Client: What are we starting from, and how does the binder sit?

The target is a small ribosomal subunit protein uS7 domain-containing protein, possibly just one domain: MEFVEEAFKIIEKKTKENPIKVFVKAIENAAPREEVVSIEYGGARYPKAVECAPQRRIDLALRYFVQGAYHSCFNKKKSFAESLAEEIINAYNLNKNSFAITKKLELERQADSAR

The starting binder is a nanobody: EVQLVESGGGLVQAGDSLRLSCTASGRSISTIVVAWFRQAPGKEREFVSVIDPRFEFTDYADSVRGRFSISADSAKNTVYLQMNSLKPEDTAVYYCAVIENIAHATVDDEESYDHWGQGTQVTVSS

Structure prediction before any mutation:
Amino acid sequence: MEFVEEAFKIIEKKTKENPIKVFVKAIENAAPREEVVSIEYGGARYPKAVECAPQRRIDLALRYFVQGAYHSCFNKKKSFAESLAEEIINAYNLNKNSFAITKKLELERQADSAR
Amino acid sequence: EVQLVESGGGLVQAGDSLRLSCTASGRSISTIVVAWFRQAPGKEREFVSVIDPRFEFTDYADSVRGRFSISADSAKNTVYLQMNSLKPEDTAVYYCAVIENIAHATVDDEESYDHWGQGTQVTVSS
Repeated sequence: MEFVEEAFKIIEKKTKENPIKVFVKAIENAAPREEVVSIEYGGARYPKAVECAPQRRIDLALRYFVQGAYHSCFNKKKSFAESLAEEIINAYNLNKNSFAITKKLELERQADSAR
Repeated sequence: EVQLVESGGGLVQAGDSLRLSCTASGRSISTIVVAWFRQAPGKEREFVSVIDPRFEFTDYADSVRGRFSISADSAKNTVYLQMNSLKPEDTAVYYCAVIENIAHATVDDEESYDHWGQGTQVTVSS
């Protein structure tokens, strides 16, 4: 996707690091480890904390990066690629301004509550 | 080239609902960003709603949030705008528009959109 290539150019310029390394670490930081599912037990439904499968962890992180980029560029004269780069850098730094970091923490709080 | 055709406009009473359709050709809506804009008489065209099906993203202008809902049917290559609790101030020509490449785009900025439909009139009487 061309917007990923553009975001990586911006990441490299801003961080002076390999953008692939930055991106991989950002995914690791933002990927939720657990989530809540509904299970049936004795004819009733209960929330239960379960581990996210590795593929789903990556998919969720990517989805959150993109959603965060959309929210960040809305009405702000900032391009989507600029917003995506900032989101990834913030996640790389574990910055709570990252939409993805915030969503990860919320999902993990929900999983903690469902134990 | 992407071509867009809006439909579903009409005259309704305040409080009514109406569903607009935007059917695309030349490109799958599952690969592009689709938005609705509207232009009331004597006013500038304004953002209404946006969808990116690839990432399960939707968003709305504050003036319509909670009343309008945007969705997509990839099988029909069509984006819908469900407009509920319509008000006279919703009276406008409604346009659908697409961005093919979002890298340099701002989704609520009409200048970011590459292709536009011809529009469909919605009139809400009091």

Consultant: Every structure and outcome here is computed, and none has been checked by experiment. Numbering is sequential along each chain, including the nanobody.

The binder sits on a largely helical, aromatic-rich patch. In CDR2, D52 hydrogen-bonds to target Y70, F55 covers target F3 and V66, E56 forms a salt bridge with target R63, and F57 lies against target Y70 and H71. CDR3 reaches target F3 and F80 through I102, and makes backbone hydrogen bonds to target F80 and A81. Framework F47 rests on target F74.

Client: What does F55I/N101Y do to the binder?

Consultant: It is predicted to bind much more weakly, and no reliable pose emerges. The swaps remove the ring covering target F3 and V66 and replace CDR3's hydrogen-bond partner for target E2 with a bulky tyrosine. Either could be responsible. The starting sequence remains our working design.

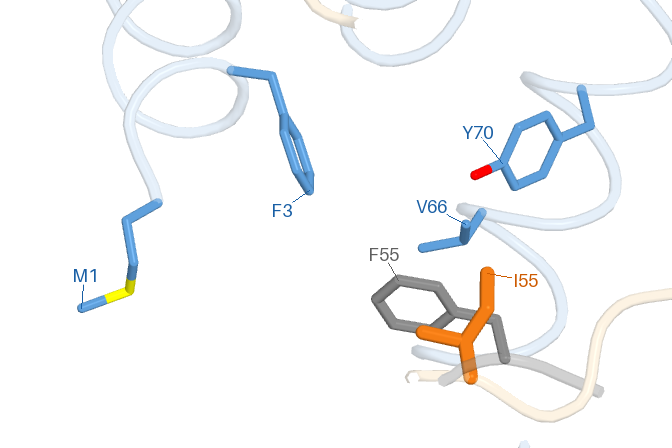
F55I beside target M1, F3, V66 and Y70, with the old side chain gray, the new one orange and target residues blue. The close-ups each come from a single predicted structure, whose polar contacts are dashed; the description keeps to bonds found in a majority of the models.

Client: How about I29V/H104K/T106I?

Consultant: That candidate is predicted to be tolerated, without gain, so it is not kept. Position 29, in CDR1, has no lasting contact either way. In CDR3, K104 gives up histidine's packing against target E6, and I106 loses threonine's hydrogen bond to the target K78 backbone. Both merely graze the target, suggesting those original contacts are dispensable.

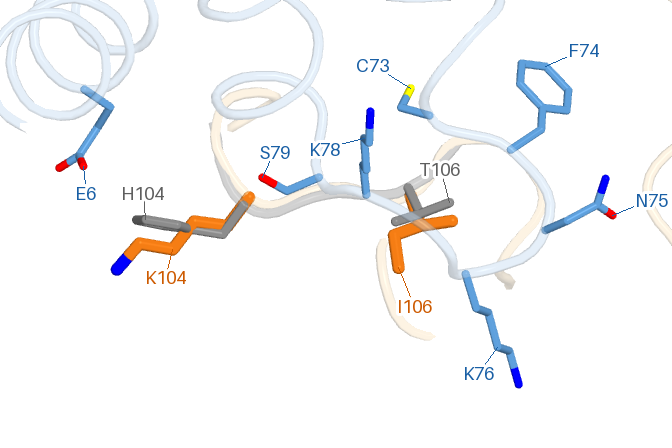
T106I and H104K with target E6, C73, F74, N75, K76, K78 and S79.

Client: And I102V/D108M, both in CDR3?

Consultant: Predicted binding is about unchanged, and the working design stays. The smaller V102 still meets target F3 and F80 and also touches Y70. M108 keeps the contact with target F74, trading a hydrogen bond to the N75 backbone for packing, which may be an even exchange.

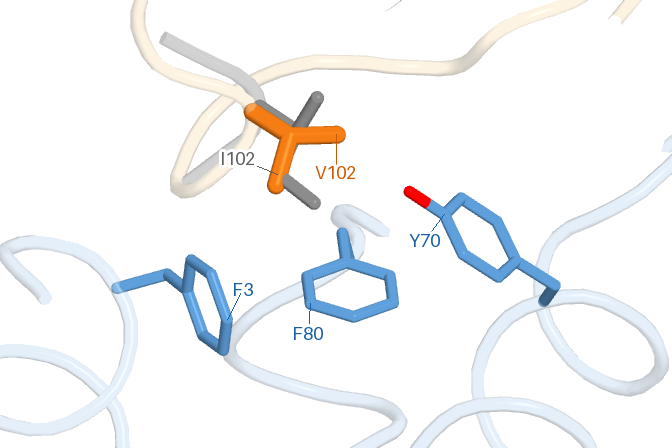
I102V with target F3, Y70 and F80.

Client: What happens with A103S/A105G/D108N?

Consultant: This candidate is predicted to bind more tightly and becomes the working design. S103 adds a hydrogen bond to the target F3 backbone while keeping its backbone bond to A81. G105 preserves the backbone bond to target F80. N108, whose amide can both donate and accept, bonds to target N75's side chain as well as its backbone. The added polar contacts plausibly help, though no single swap can take the credit.

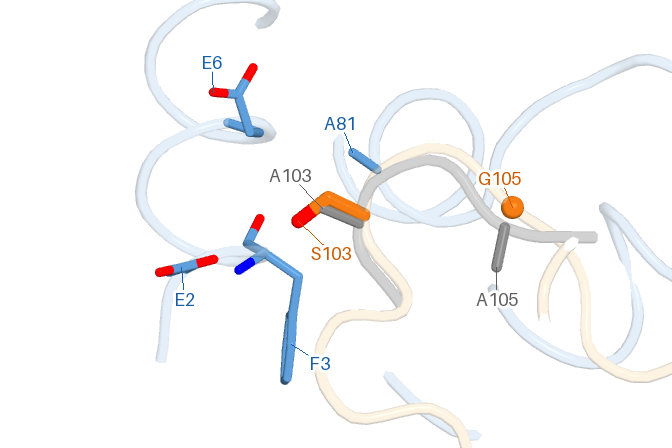
A103S and A105G near target E2, F3, E6 and A81.

Client: Where does F57Y/H104N take us?

Consultant: It is predicted to be advantageous, and both swaps carry forward. Y57 lies against target Y70 and H71 just as phenylalanine does, while N104 only brushes target E6 and S79. Tyrosine's hydroxyl might suit a partly exposed site, but the contacts do not explain the gain.

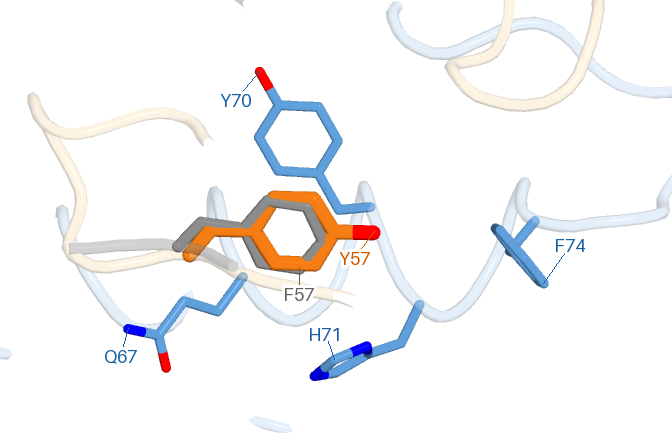
F57Y with target Q67, Y70, H71 and F74.

Client: What about R54I/S103G?

Consultant: The pair is predicted to be very damaging and is dropped, with no dependable pose to inspect. R54, in CDR2, only skims target M1, F3 and Y70, whereas S103 packs and hydrogen-bonds at target F3. Glycine removes that side chain and may loosen the loop, although losing arginine could matter too.

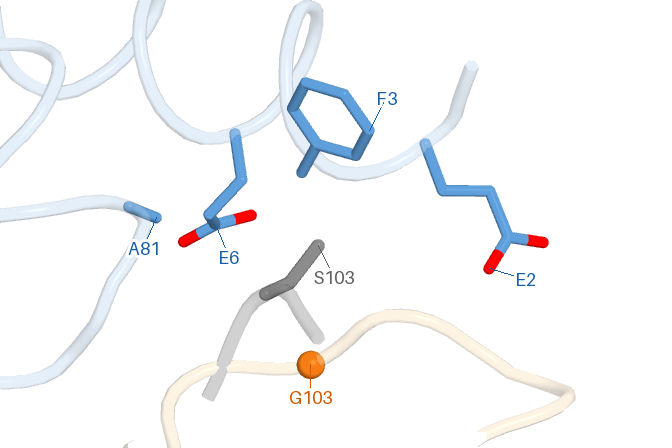
S103G overlaid on the working design's pose, near target E2, F3, E6 and A81.

Client: How does Y57F/N104G compare?

Consultant: It is predicted to bind more weakly, so Y57 and N104 stay. F57 retains target Y70 and H71 and adds Q67, while G104 just grazes target S79. This fits a preference for tyrosine at 57, but 104 changes again, so their effects remain entangled.

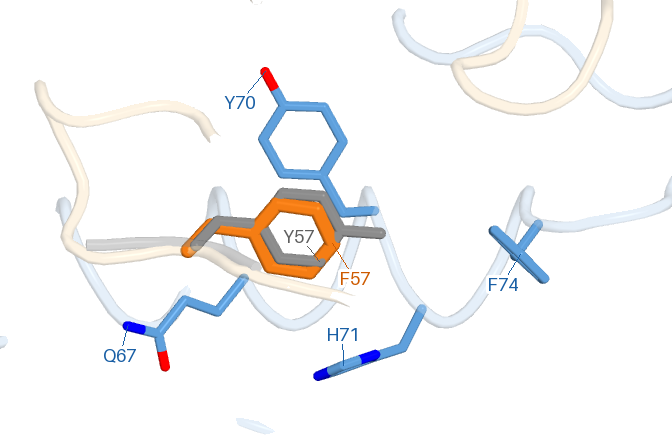
Y57F with target Q67, Y70, H71 and F74.

Client: What comes of D59N/V107A?

Consultant: Much weaker binding is predicted, without a credible pose, and we keep neither swap. D59, in CDR2, lightly touches target H71 and F74, while V107, in CDR3, packs against target Y70 and F74. Alanine may be too small to cover those rings, though removing D59's charge could contribute.

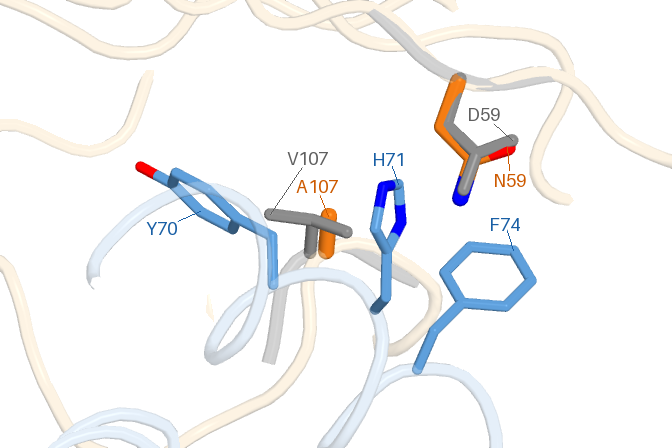
V107A and D59N overlaid on the working design's pose, with target Y70, H71 and F74.

Client: And D52I/I102V?

Consultant: This candidate is predicted to bind far more weakly and is set aside. The binder moves: I52 lands on target Y46 and P47, and V102's backbone bonds to target R45. Since I102V is tolerated in an earlier combination, suspicion falls on D52I, whose side chain cannot hydrogen-bond to target Y70.

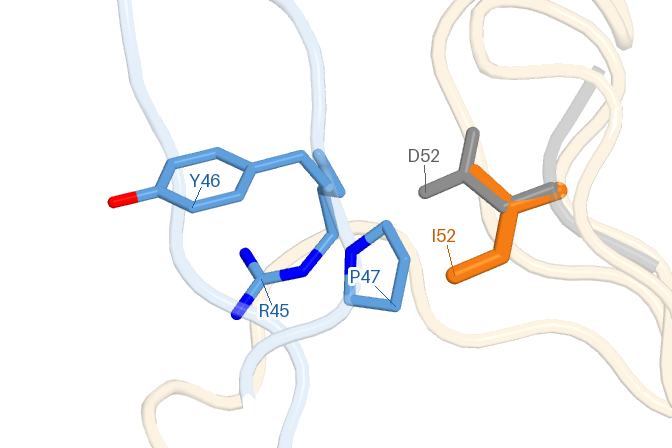
D52I with the binders superposed, beside target R45, Y46 and P47.

Client: What does I29V/N101D give?

Consultant: Tighter binding is predicted, and both swaps join the working design. V29 still has no stable contact. D101 replaces a hydrogen bond to target E2 with a nearby like charge, which would ordinarily be unfavorable. Meanwhile, binder T106 gains a hydrogen bond to the target C73 backbone. CDR3 may settle differently, but the swapped residues' own contacts do not account for the improvement.

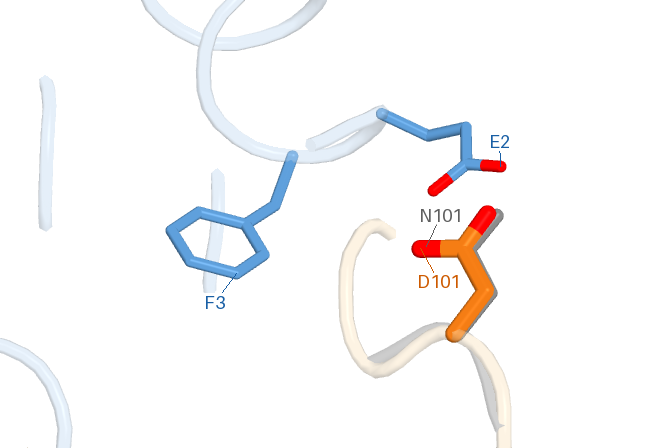
N101D near target E2 and F3.

Client: How does R54F/F55R/S103D fare?

Consultant: It is predicted to be damaging and is not adopted. The pose changes, with F54 against target Q55 and R56, and R55 against target E35, V37 and V50. D103 forms salt bridges with target R56 and R63, but sits near the like-charged E35, as binder R55 does near target R56. Putting charges in place of two residues that pack against target F3 probably disfavors the original site.

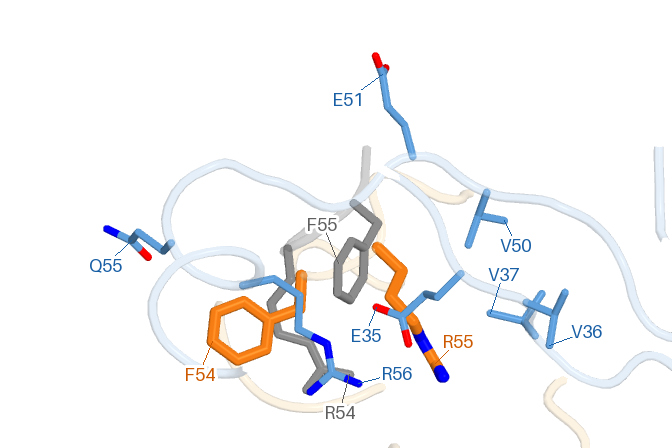
F55R and R54F with the binders superposed, among target E35, V36, V37, V50, E51, Q55 and R56.

Client: What about F55K/N104K/V107Y?

Consultant: The candidate is predicted to bind much more weakly, finds no convincing pose, and is discarded. Lysine at 104 is tolerated earlier, which points toward the other swaps. K55 would bring positive charge to the largely nonpolar patch by target M1, F3 and V66, next to R63. Y107 might crowd target Y70 and F74.

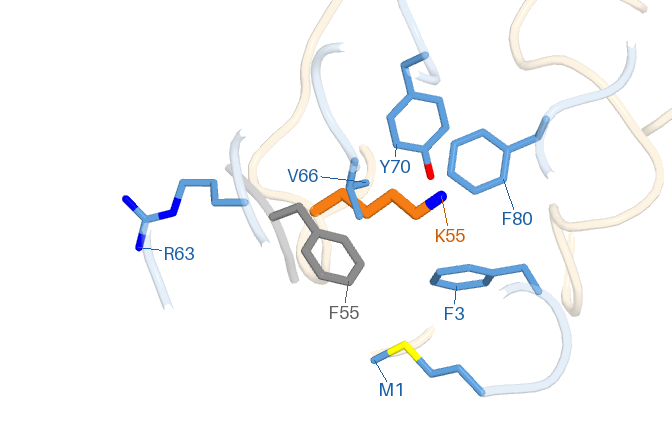
F55K overlaid on the working design's pose, with target M1, F3, R63, V66, Y70 and F80.

Client: And E56D/T106F?

Consultant: These swaps are predicted to be highly damaging, so the working design stands. The shorter D56 keeps the salt bridge to target R63 but loses a backbone hydrogen bond to Q67. F106 loses the bond to target C73 and lies against K76, K78 and S79 instead. Isoleucine is tolerated at 106 earlier, so ring bulk or the shortened acid may matter more than the missing hydroxyl.

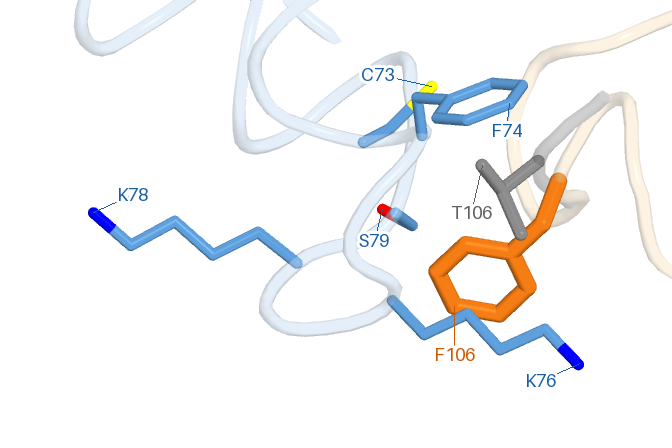
T106F with target C73, F74, K76, K78 and S79.

Client: What happens with V33K/Y57K?

Consultant: Predicted binding is far weaker, no trustworthy pose appears, and neither swap is kept. V33, in CDR1, skims target Y70, and Y57 rests against target Y70 and H71. Two flexible, charged lysines probably suit this aromatic surface poorly.

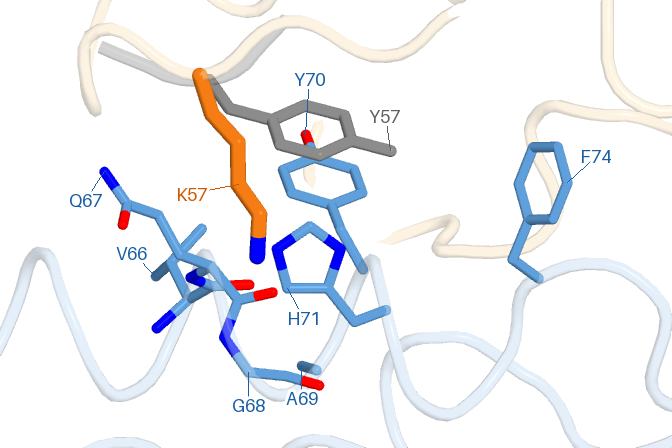
Y57K overlaid on the working design's pose, with target V66, Q67, G68, A69, Y70, H71 and F74.

Client: How about I32V/E111D?

Consultant: The pair is predicted to be neutral and is not carried forward. Neither position, in CDR1 and CDR3 respectively, contacts the target consistently before or after, which may be why shortening them matters little.

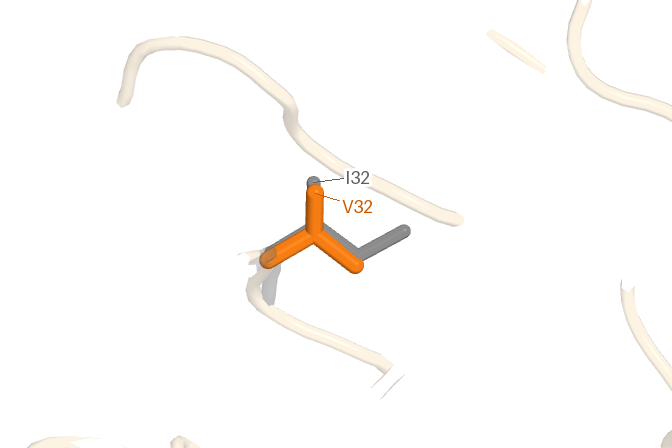
I32V, with no target residue near enough to draw.

Client: And I32V/V34I?

Consultant: It is predicted to be tolerated, with no advantage, so the working design is unchanged. Both CDR1 swaps are conservative, and neither position makes lasting target contact in either form.

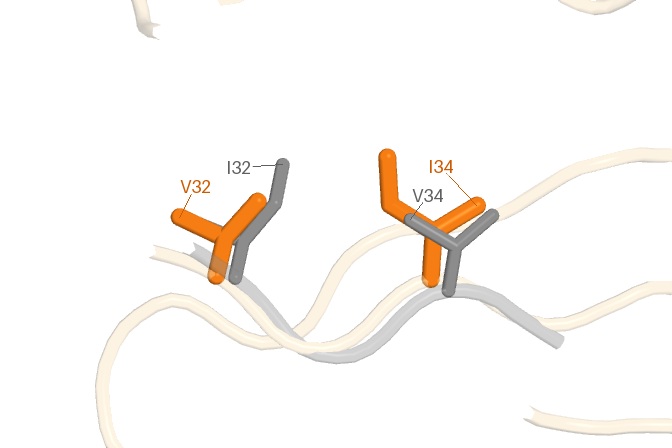
I32V and V34I, with no target residue near enough to draw.

Client: Which design comes out best overall?

Consultant: The one carrying I29V/F57Y/N101D/A103S/H104N/A105G/D108N. It is predicted to bind much more tightly than the start, though its modeled interface is only moderately certain.

Its sequence is: EVQLVESGGGLVQAGDSLRLSCTASGRSVSTIVVAWFRQAPGKEREFVSVIDPRFEYTDYADSVRGRFSISADSAKNTVYLQMNSLKPEDTAVYYCAVIEDISNGTVNDEESYDHWGQGTQVTVSS

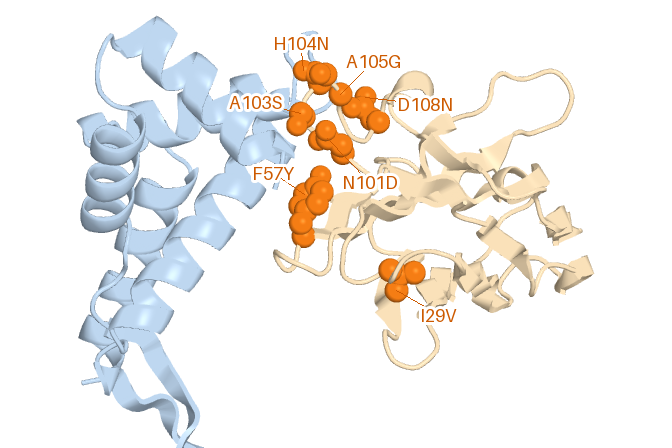
The final complex, with the target pale blue, the binder pale orange and side chains that differ from the start as orange spheres.

Client: So what does this target want from a binder?

Consultant: The predictions favor nonpolar cover for its exposed rings: binder F55 over target F3 and V66, isoleucine or valine at 102 against target F3 and F80, Y57 against target Y70 and H71, and F47 and V107 at target F74.

Around these, they favor compact polar contacts: binder D52 to target Y70, S103 to target F3, T106 to target C73 and N108 to target N75, plus E56's salt bridge to target R63. Small residues at 103 and 105 accompany backbone bonds to target A81 and F80. D101 belongs to the best design, for unclear reasons, while 29, 32, 34 and 111 accept conservative swaps.

They argue against replacing the ring at 55, placing lysine near target Y70, making 52 nonpolar, greatly resizing 107, putting glycine or aspartate at 103, or combining a shorter 56 with a bulky 106. Since every candidate combines swaps, each single-position preference remains an inference.